The target is a GNAT family acetyltransferase from Clostridia.

Target sequence: MKKNVPADERQMRDMGDTPKIEETTFYHINYYLYGKAFKGSYQGMRFRLARNPLENVFFKPKEVQNAGTLMATVWPEPFSYENTDDEKKLTKEFPFSEDGKLAAVDWFNEQYESRKEEWDAAKHTDWSSLRK

Starting minibinder sequence: SAEARRREIIEVLRTFLERLRENKREARMSPRDLRLFRRLERENRRLLRRAERGEDVSREFERYRRRFAEVAAEFYKRQ

This is the structural model for those sequences.
């Protein structure tokens, strides 16, 4: 049974109709030091960017802060990261840096373009009619 | 132990105080951000002094840590 899409608008960004997922919408790399993830959606593809490990390391030395990675994950609509089966997720890790963040955004766009039919199918499915 | 936890809290509060001083030097801090960071600094100093006197501030520290994270994360959304 599929769960209802969470009403989590404050944590998920719909990128809409832009020609691509824009790197300017992702926050400063230091945002990711506070145990927070960026979650977004683009044309049927959902994605998450977060430090790995996901924990608040703001109070730690710079060496510890930078020792983690930036973990990028994509999966099809309509469920949240937490409610989507792991086999539907594809994950790649990047250096924890602004350059790594830009590389992750490039990777999101690559995943969108290379699997477009999959994302289009997810976007057009009427999930509300499947929930009784 | 309670004593070990209190010492840890003192160390973390001191680290946050250093980070607050760094953030106040940011060129893109709005008047609202400055007021919020000043409030966090004042609260930090109050908790730190209480902990240094031997008080158990664990519950207040956990609330402070969460609020600090929210304020700082919002700040970095705009940088």
């Amino acid at each position: 049974m599929k769960k209802n899409v969470p009403a989590d608008e404050r944590q998920m960004r719909d990128m809409g109709d832009t020609p691509k997922i824009e790197e300017t919408t992702f926050y400063h790399i230091n945002y990711y030091l506070y145990g927070k993830a960026f979650k977004g959606s683009y044309q049927g593809m959902r994605f998450r960017l977060a430090r790995n490990p996901l924990e608040n390391v703001f109070f730690k030395p710079k060496e510890v802060q930078n020792a983690g990675t930036l973990m990028a994950t994509v999966w099809p609509e309509p469920f949240s990261y937490e409610n989507t089966d792991d086999e539907k997720k594809l994950t790649k890790e990047f250096p924890f840096s602004e350059d790594g963040k830009l590389a992750a955004v490039d990777w999101f766009n690559e995943q969108y373009e290379s699997r477009k039919e999959e994302w289009d199918a997810a976007k057009h499915t009427d999930w509300s009619s499947l929930r009784k | 132990s309670a004593e070990a936890r209190r010492r840890e809290i003192i160390e973390v509060l001191r680290t946050f105080l250093e980070r607050l001083r760094e953030n106040k030097r940011e060129a893109r801090m709005s008047p609202r951000d400055l007021r919020l960071f000043r409030r966090l600094e004042r609260e930090n100093r109050r908790l730190l002094r209480r902990a240094e006197r031997g008080e158990d501030v664990s519950r207040e520290f956990e609330r402070y840590r969460r609020r600090f994270a929210e304020v700082a994360a919002e700040f970095y959304k705009r940088q």

All structures and binding outcomes described here are computed predictions, not measurements.

Is p.Arg65Phe/p.Phe68His predicted to improve on the starting binder?

Yes, it is an improvement, and both swaps carry forward. In binder helix 3, Arg65 only grazes target Asn56 and Phe59, whereas Phe65 rests against both. His68 keeps the old ring's contact with target Phe58 but loses Tyr34. The new aromatic packing may outweigh that loss, though neither swap can be credited alone.

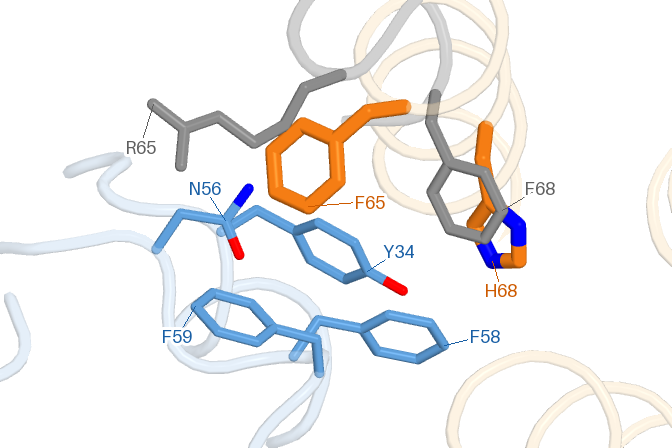
The p.Arg65Phe/p.Phe68His swaps, old side chains gray and new ones orange, with target Tyr34, Asn56, Phe58 and Phe59 in blue. Each close-up shows one of several predicted models, with close polar atoms joined by dashes; the discussion ignores those that don't recur across predictions.

Does p.Phe65Gln give better predicted affinity than the best design so far?

No, predicted affinity is about equal, and Phe65 stays. Glutamine gives up target Asn56 but still lies against Phe59, suggesting that the Asn56 contact adds little.

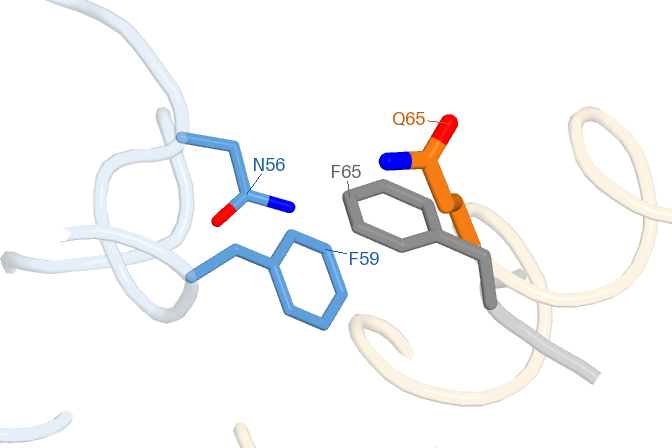
The p.Phe65Gln swap with target Asn56 and Phe59.

True or false: p.Arg19His is expected to cost some binding.

False; predicted binding is retained, though without a gain Arg19 stays. This helix 1 arginine hydrogen-bonds to the backbone of target Lys60 but sits near the similarly charged Lys62. Histidine avoids that pairing and bonds to the backbone of target Phe58 and Lys60, yet the tidier contacts bring no clear benefit.

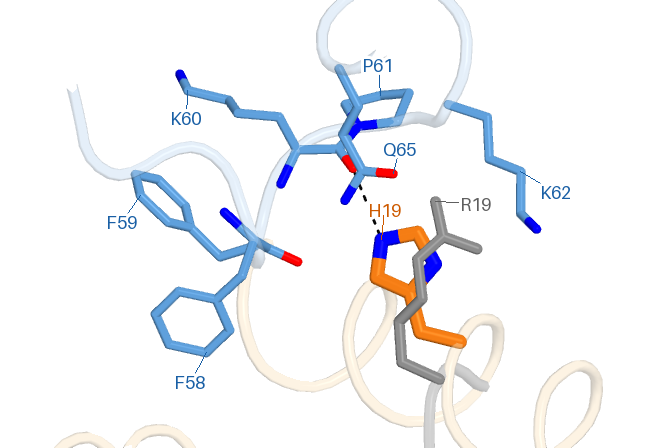
The p.Arg19His swap with target residues including Phe58, Lys60 and Lys62.

Would p.Glu22Tyr be a predicted improvement on the best design so far?

No, it is a step backward. Glu22, in binder helix 1, brushes target Lys62, while tyrosine finds no lasting partner. Removing a negative charge near that lysine probably sacrifices some attraction.

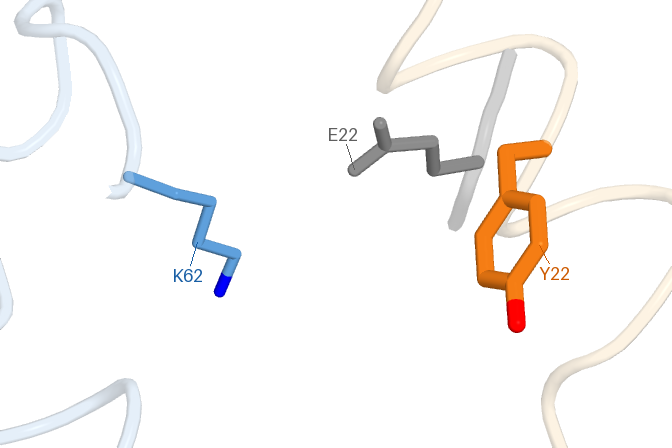
The p.Glu22Tyr swap beside target Lys62.

Does p.Ala73Ile give this binder better modelled affinity?

Yes, modelled affinity is far better, and this becomes the best design so far. Both residues sit against target Tyr31, Tyr34 and Lys36 from helix 3, but the larger, branched isoleucine probably fills that space more fully. Elsewhere, binder Arg19 gains a hydrogen bond to target Gln65.

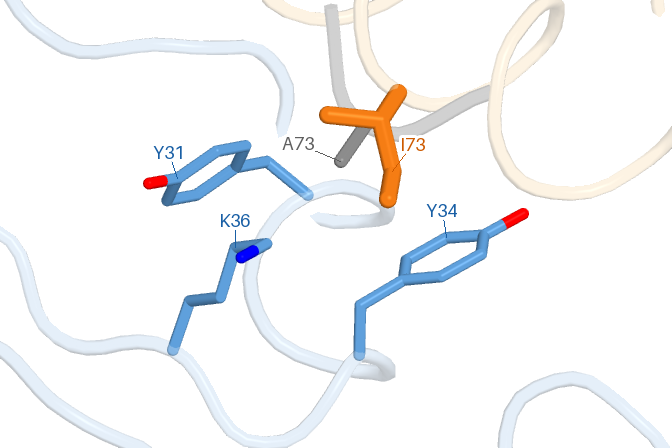
The p.Ala73Ile swap with target Tyr31, Tyr34 and Lys36.

True or false: p.Ile73Asp would weaken predicted binding.

True, and the predicted loss is large. Isoleucine nestles among target Tyr31, Tyr34 and Lys36, whereas the aspartate design cannot be placed reliably on the target. Burying a charge against aromatic rings is probably costly, even with a lysine nearby.

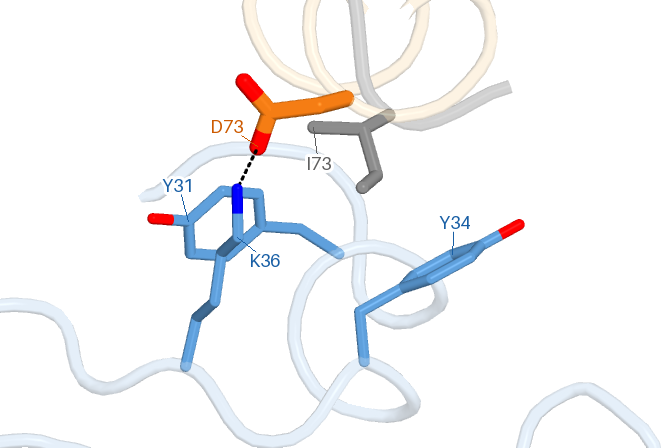
The p.Ile73Asp swap with target Tyr31, Tyr34 and Lys36.

Is p.Phe65Met predicted to improve on the best design so far?

No, it is a setback. Binder Phe65 now touches both target Phe58 and Phe59, and methionine keeps only Phe59. The earlier, harmless glutamine swap comes from a design where Phe65 has no Phe58 contact to lose, which may explain the difference.

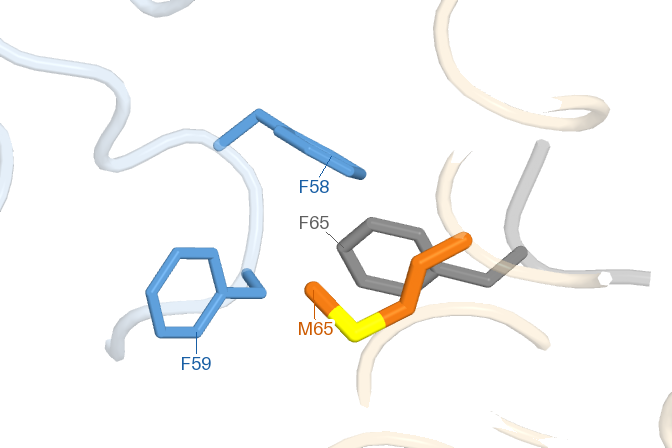
The p.Phe65Met swap beside target Phe58 and Phe59.

Does p.Glu18Gln/p.Arg19Lys raise computed affinity for the target?

No, computed affinity is poorer. In helix 1, Gln18 loses the glutamate's faint contact with target Lys62. Lys19 only skims target Phe58 and Gln65, where arginine hydrogen-bonds to Gln65. Either the lost charge or the lost bond could be responsible.

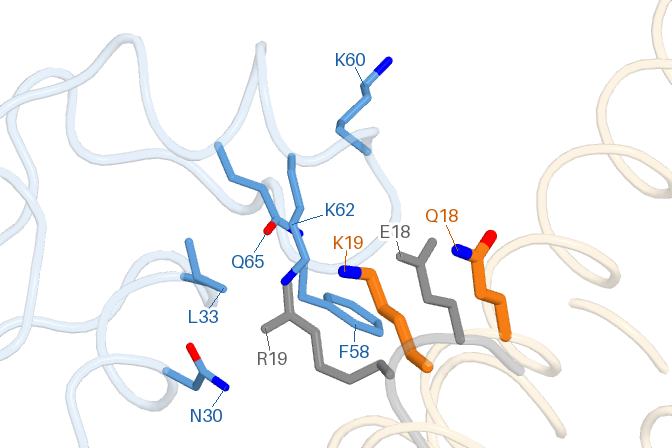
The p.Glu18Gln/p.Arg19Lys swaps with target residues including Phe58, Lys62 and Gln65.

True or false: p.Thr15Ile/p.Tyr76Ser is predicted to cost some binding.

True, predicted binding drops. In helix 1, Ile15 extends threonine's contact with target Phe59 to Lys60 and Pro61, and binder Gln79 gains a hydrogen bond to target His28. In helix 3, however, Ser76 loses tyrosine's packing against target His28 and Tyr34 and its hydrogen bond to Asn30. The missing ring plausibly outweighs the gains, although this design does not separate the swaps.

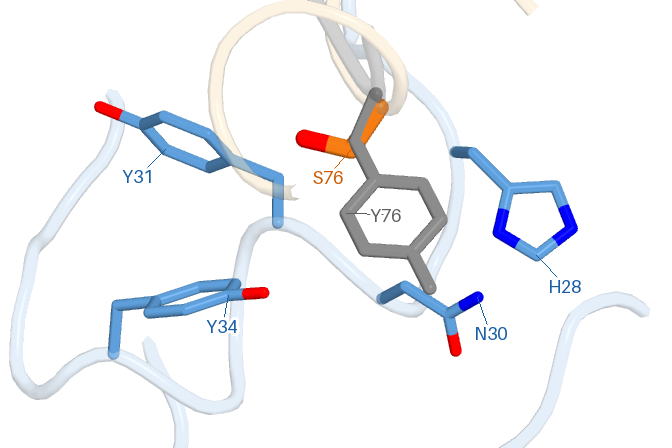
The p.Tyr76Ser swap with target His28, Asn30, Tyr31 and Tyr34.

Is p.Tyr76Glu expected to be an improvement?

No, it is a large step backward. Glutamate hydrogen-bonds to target His28 and still meets Asn30 and Tyr31, but loses the Tyr34 contact, the Asn30 bond and the backbone-to-backbone bond with His28. A charged side chain seems a poor substitute for a ring on this aromatic surface.

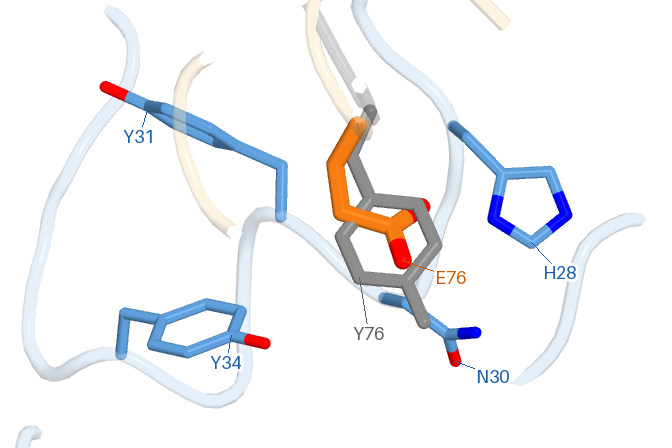
The p.Tyr76Glu swap with target His28, Asn30, Tyr31 and Tyr34.

Does p.Tyr76Asn give better predicted affinity than the best design so far?

No, predicted affinity is far poorer, and no trustworthy bound arrangement emerges. Asparagine can form hydrogen bonds, but is presumably too small to span target His28, Asn30, Tyr31 and Tyr34 as tyrosine does.

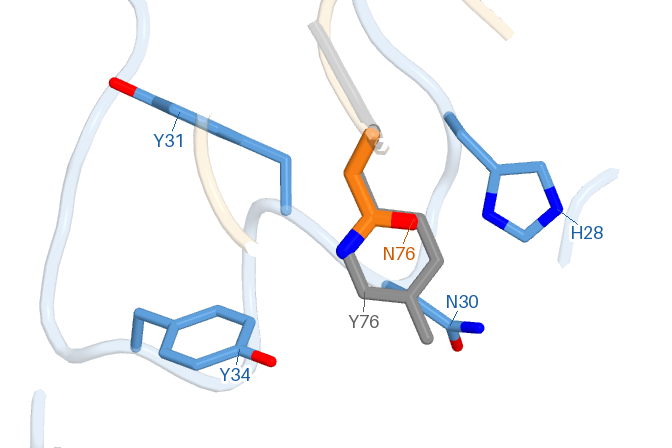
The p.Tyr76Asn swap with target His28, Asn30, Tyr31 and Tyr34.

True or false: p.Ala72Leu would reduce modelled binding.

False; the design gains modelled binding, and Leu72 carries forward. At this helix 3 position, alanine and leucine alike make only glancing contact with target Tyr34, so the contacts do not explain the gain.

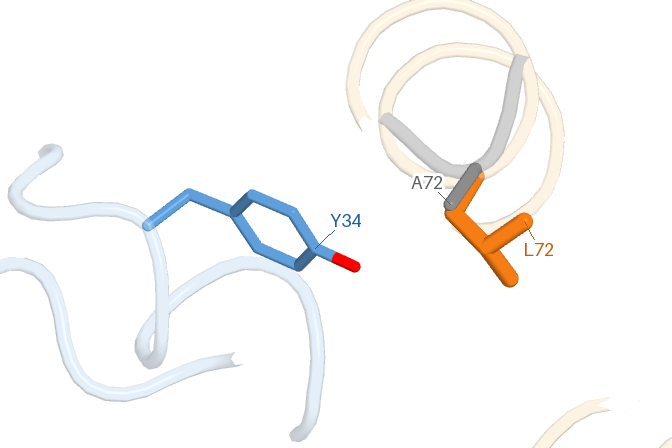
The p.Ala72Leu swap beside target Tyr34.

Is p.Ile73Trp/p.Gln79His predicted to improve on the best design so far?

No, it is a major setback. Trp73 still meets target Tyr31, Tyr34 and Lys36, but binder Ala69 loses its contact with Tyr34. At the binder's tail, His79 only grazes target His28, which glutamine rests against. Tryptophan may be bulky enough to wedge the helix away, though either swap could contribute.

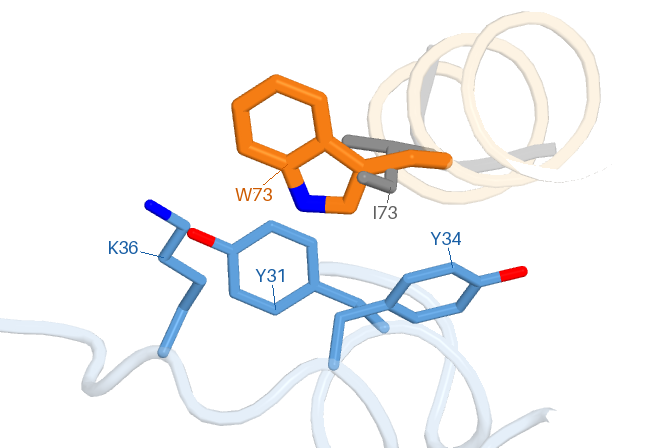
The p.Ile73Trp swap with target Tyr31, Tyr34 and Lys36.

Does p.Ile73Ala give this binder better computed affinity?

No, computed affinity is poorer. Alanine keeps target Tyr34 and Lys36 but no longer reaches Tyr31. Binder His68 and Leu72 settle against target Phe58 and Tyr34, respectively, apparently without making up for isoleucine's nonpolar bulk.

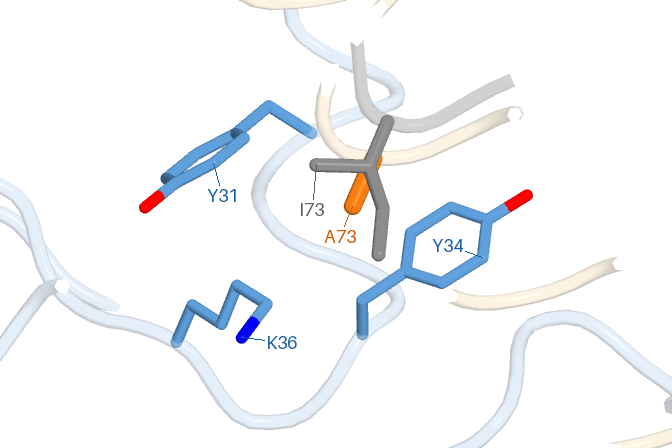
The p.Ile73Ala swap with target Tyr31, Tyr34 and Lys36.

True or false: p.Lys77Met is expected to cost some binding.

False; predicted binding holds about level, and Lys77 stays. Both side chains lie along target Tyr27 and Tyr31 from helix 3, suggesting that lysine's hydrocarbon stem matters more here than its charge.

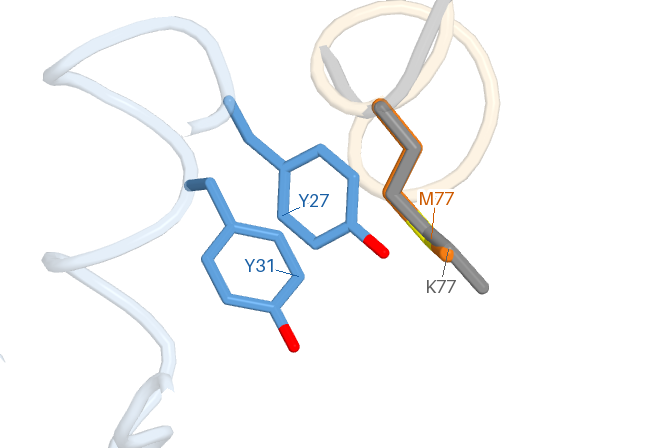
The p.Lys77Met swap beside target Tyr27 and Tyr31.

Would p.Tyr76Ala be a predicted improvement on the best design so far?

No, it falls far behind. Alanine preserves the backbone bond to target His28 and contact with Asn30 and Tyr31, but loses the packing against His28 and Tyr34 and the Asn30 hydrogen bond. Although binder His68 gains contact with target Phe58, this does not appear to replace the tyrosine side chain.

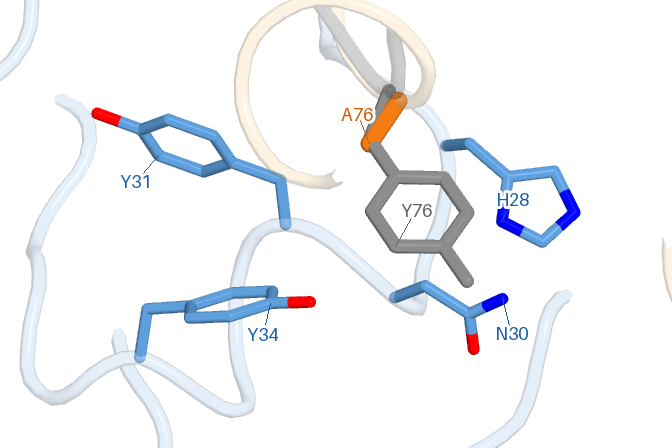
The p.Tyr76Ala swap with target His28, Asn30, Tyr31 and Tyr34.

The best design overall carries p.Arg65Phe/p.Phe68His/p.Ala72Leu/p.Ala73Ile. It is predicted to bind far better than the start, with a confidently modelled interface.

Final sequence: SAEARRREIIEVLRTFLERLRENKREARMSPRDLRLFRRLERENRRLLRRAERGEDVSREFERYFRRHAEVLIEFYKRQ

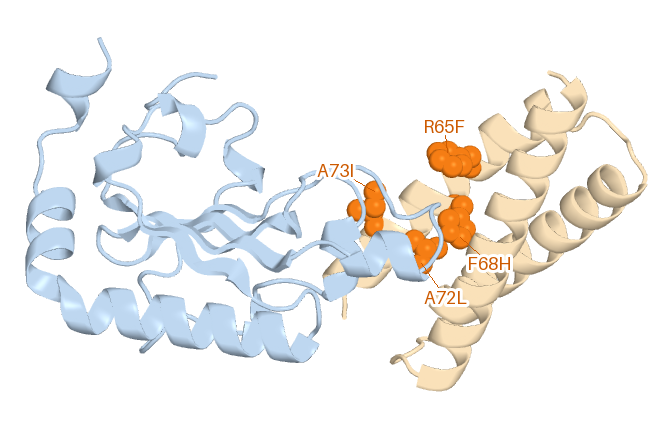
The whole final complex, with the target pale blue, the binder pale orange and side chains that differ from the start as orange spheres.

The predictions favor a binder whose helix 3 covers the target's Tyr31 and Tyr34 surface. Binder position 76 does best with tyrosine, which combines broad ring packing with a hydrogen bond to target Asn30. Position 73 favors a medium-sized nonpolar side chain such as isoleucine. Leucine is preferred to alanine at 72, for unclear reasons, and 77 accepts either lysine or methionine.

At the target's Phe58 and Phe59 loop, the favored design supplies nonpolar packing from binder Val12, Phe16, Phe65 and Ala69. Beside it, binder Arg19 hydrogen-bonds to target Gln65, and binder Glu22 forms a salt bridge with target Lys62. On the binder, the predictions argue against small or acidic residues at 73 and 76, methionine at 65 and tyrosine at 22. Tryptophan at 73 and lysine at 19 are also suspect, though each is tested only alongside another swap.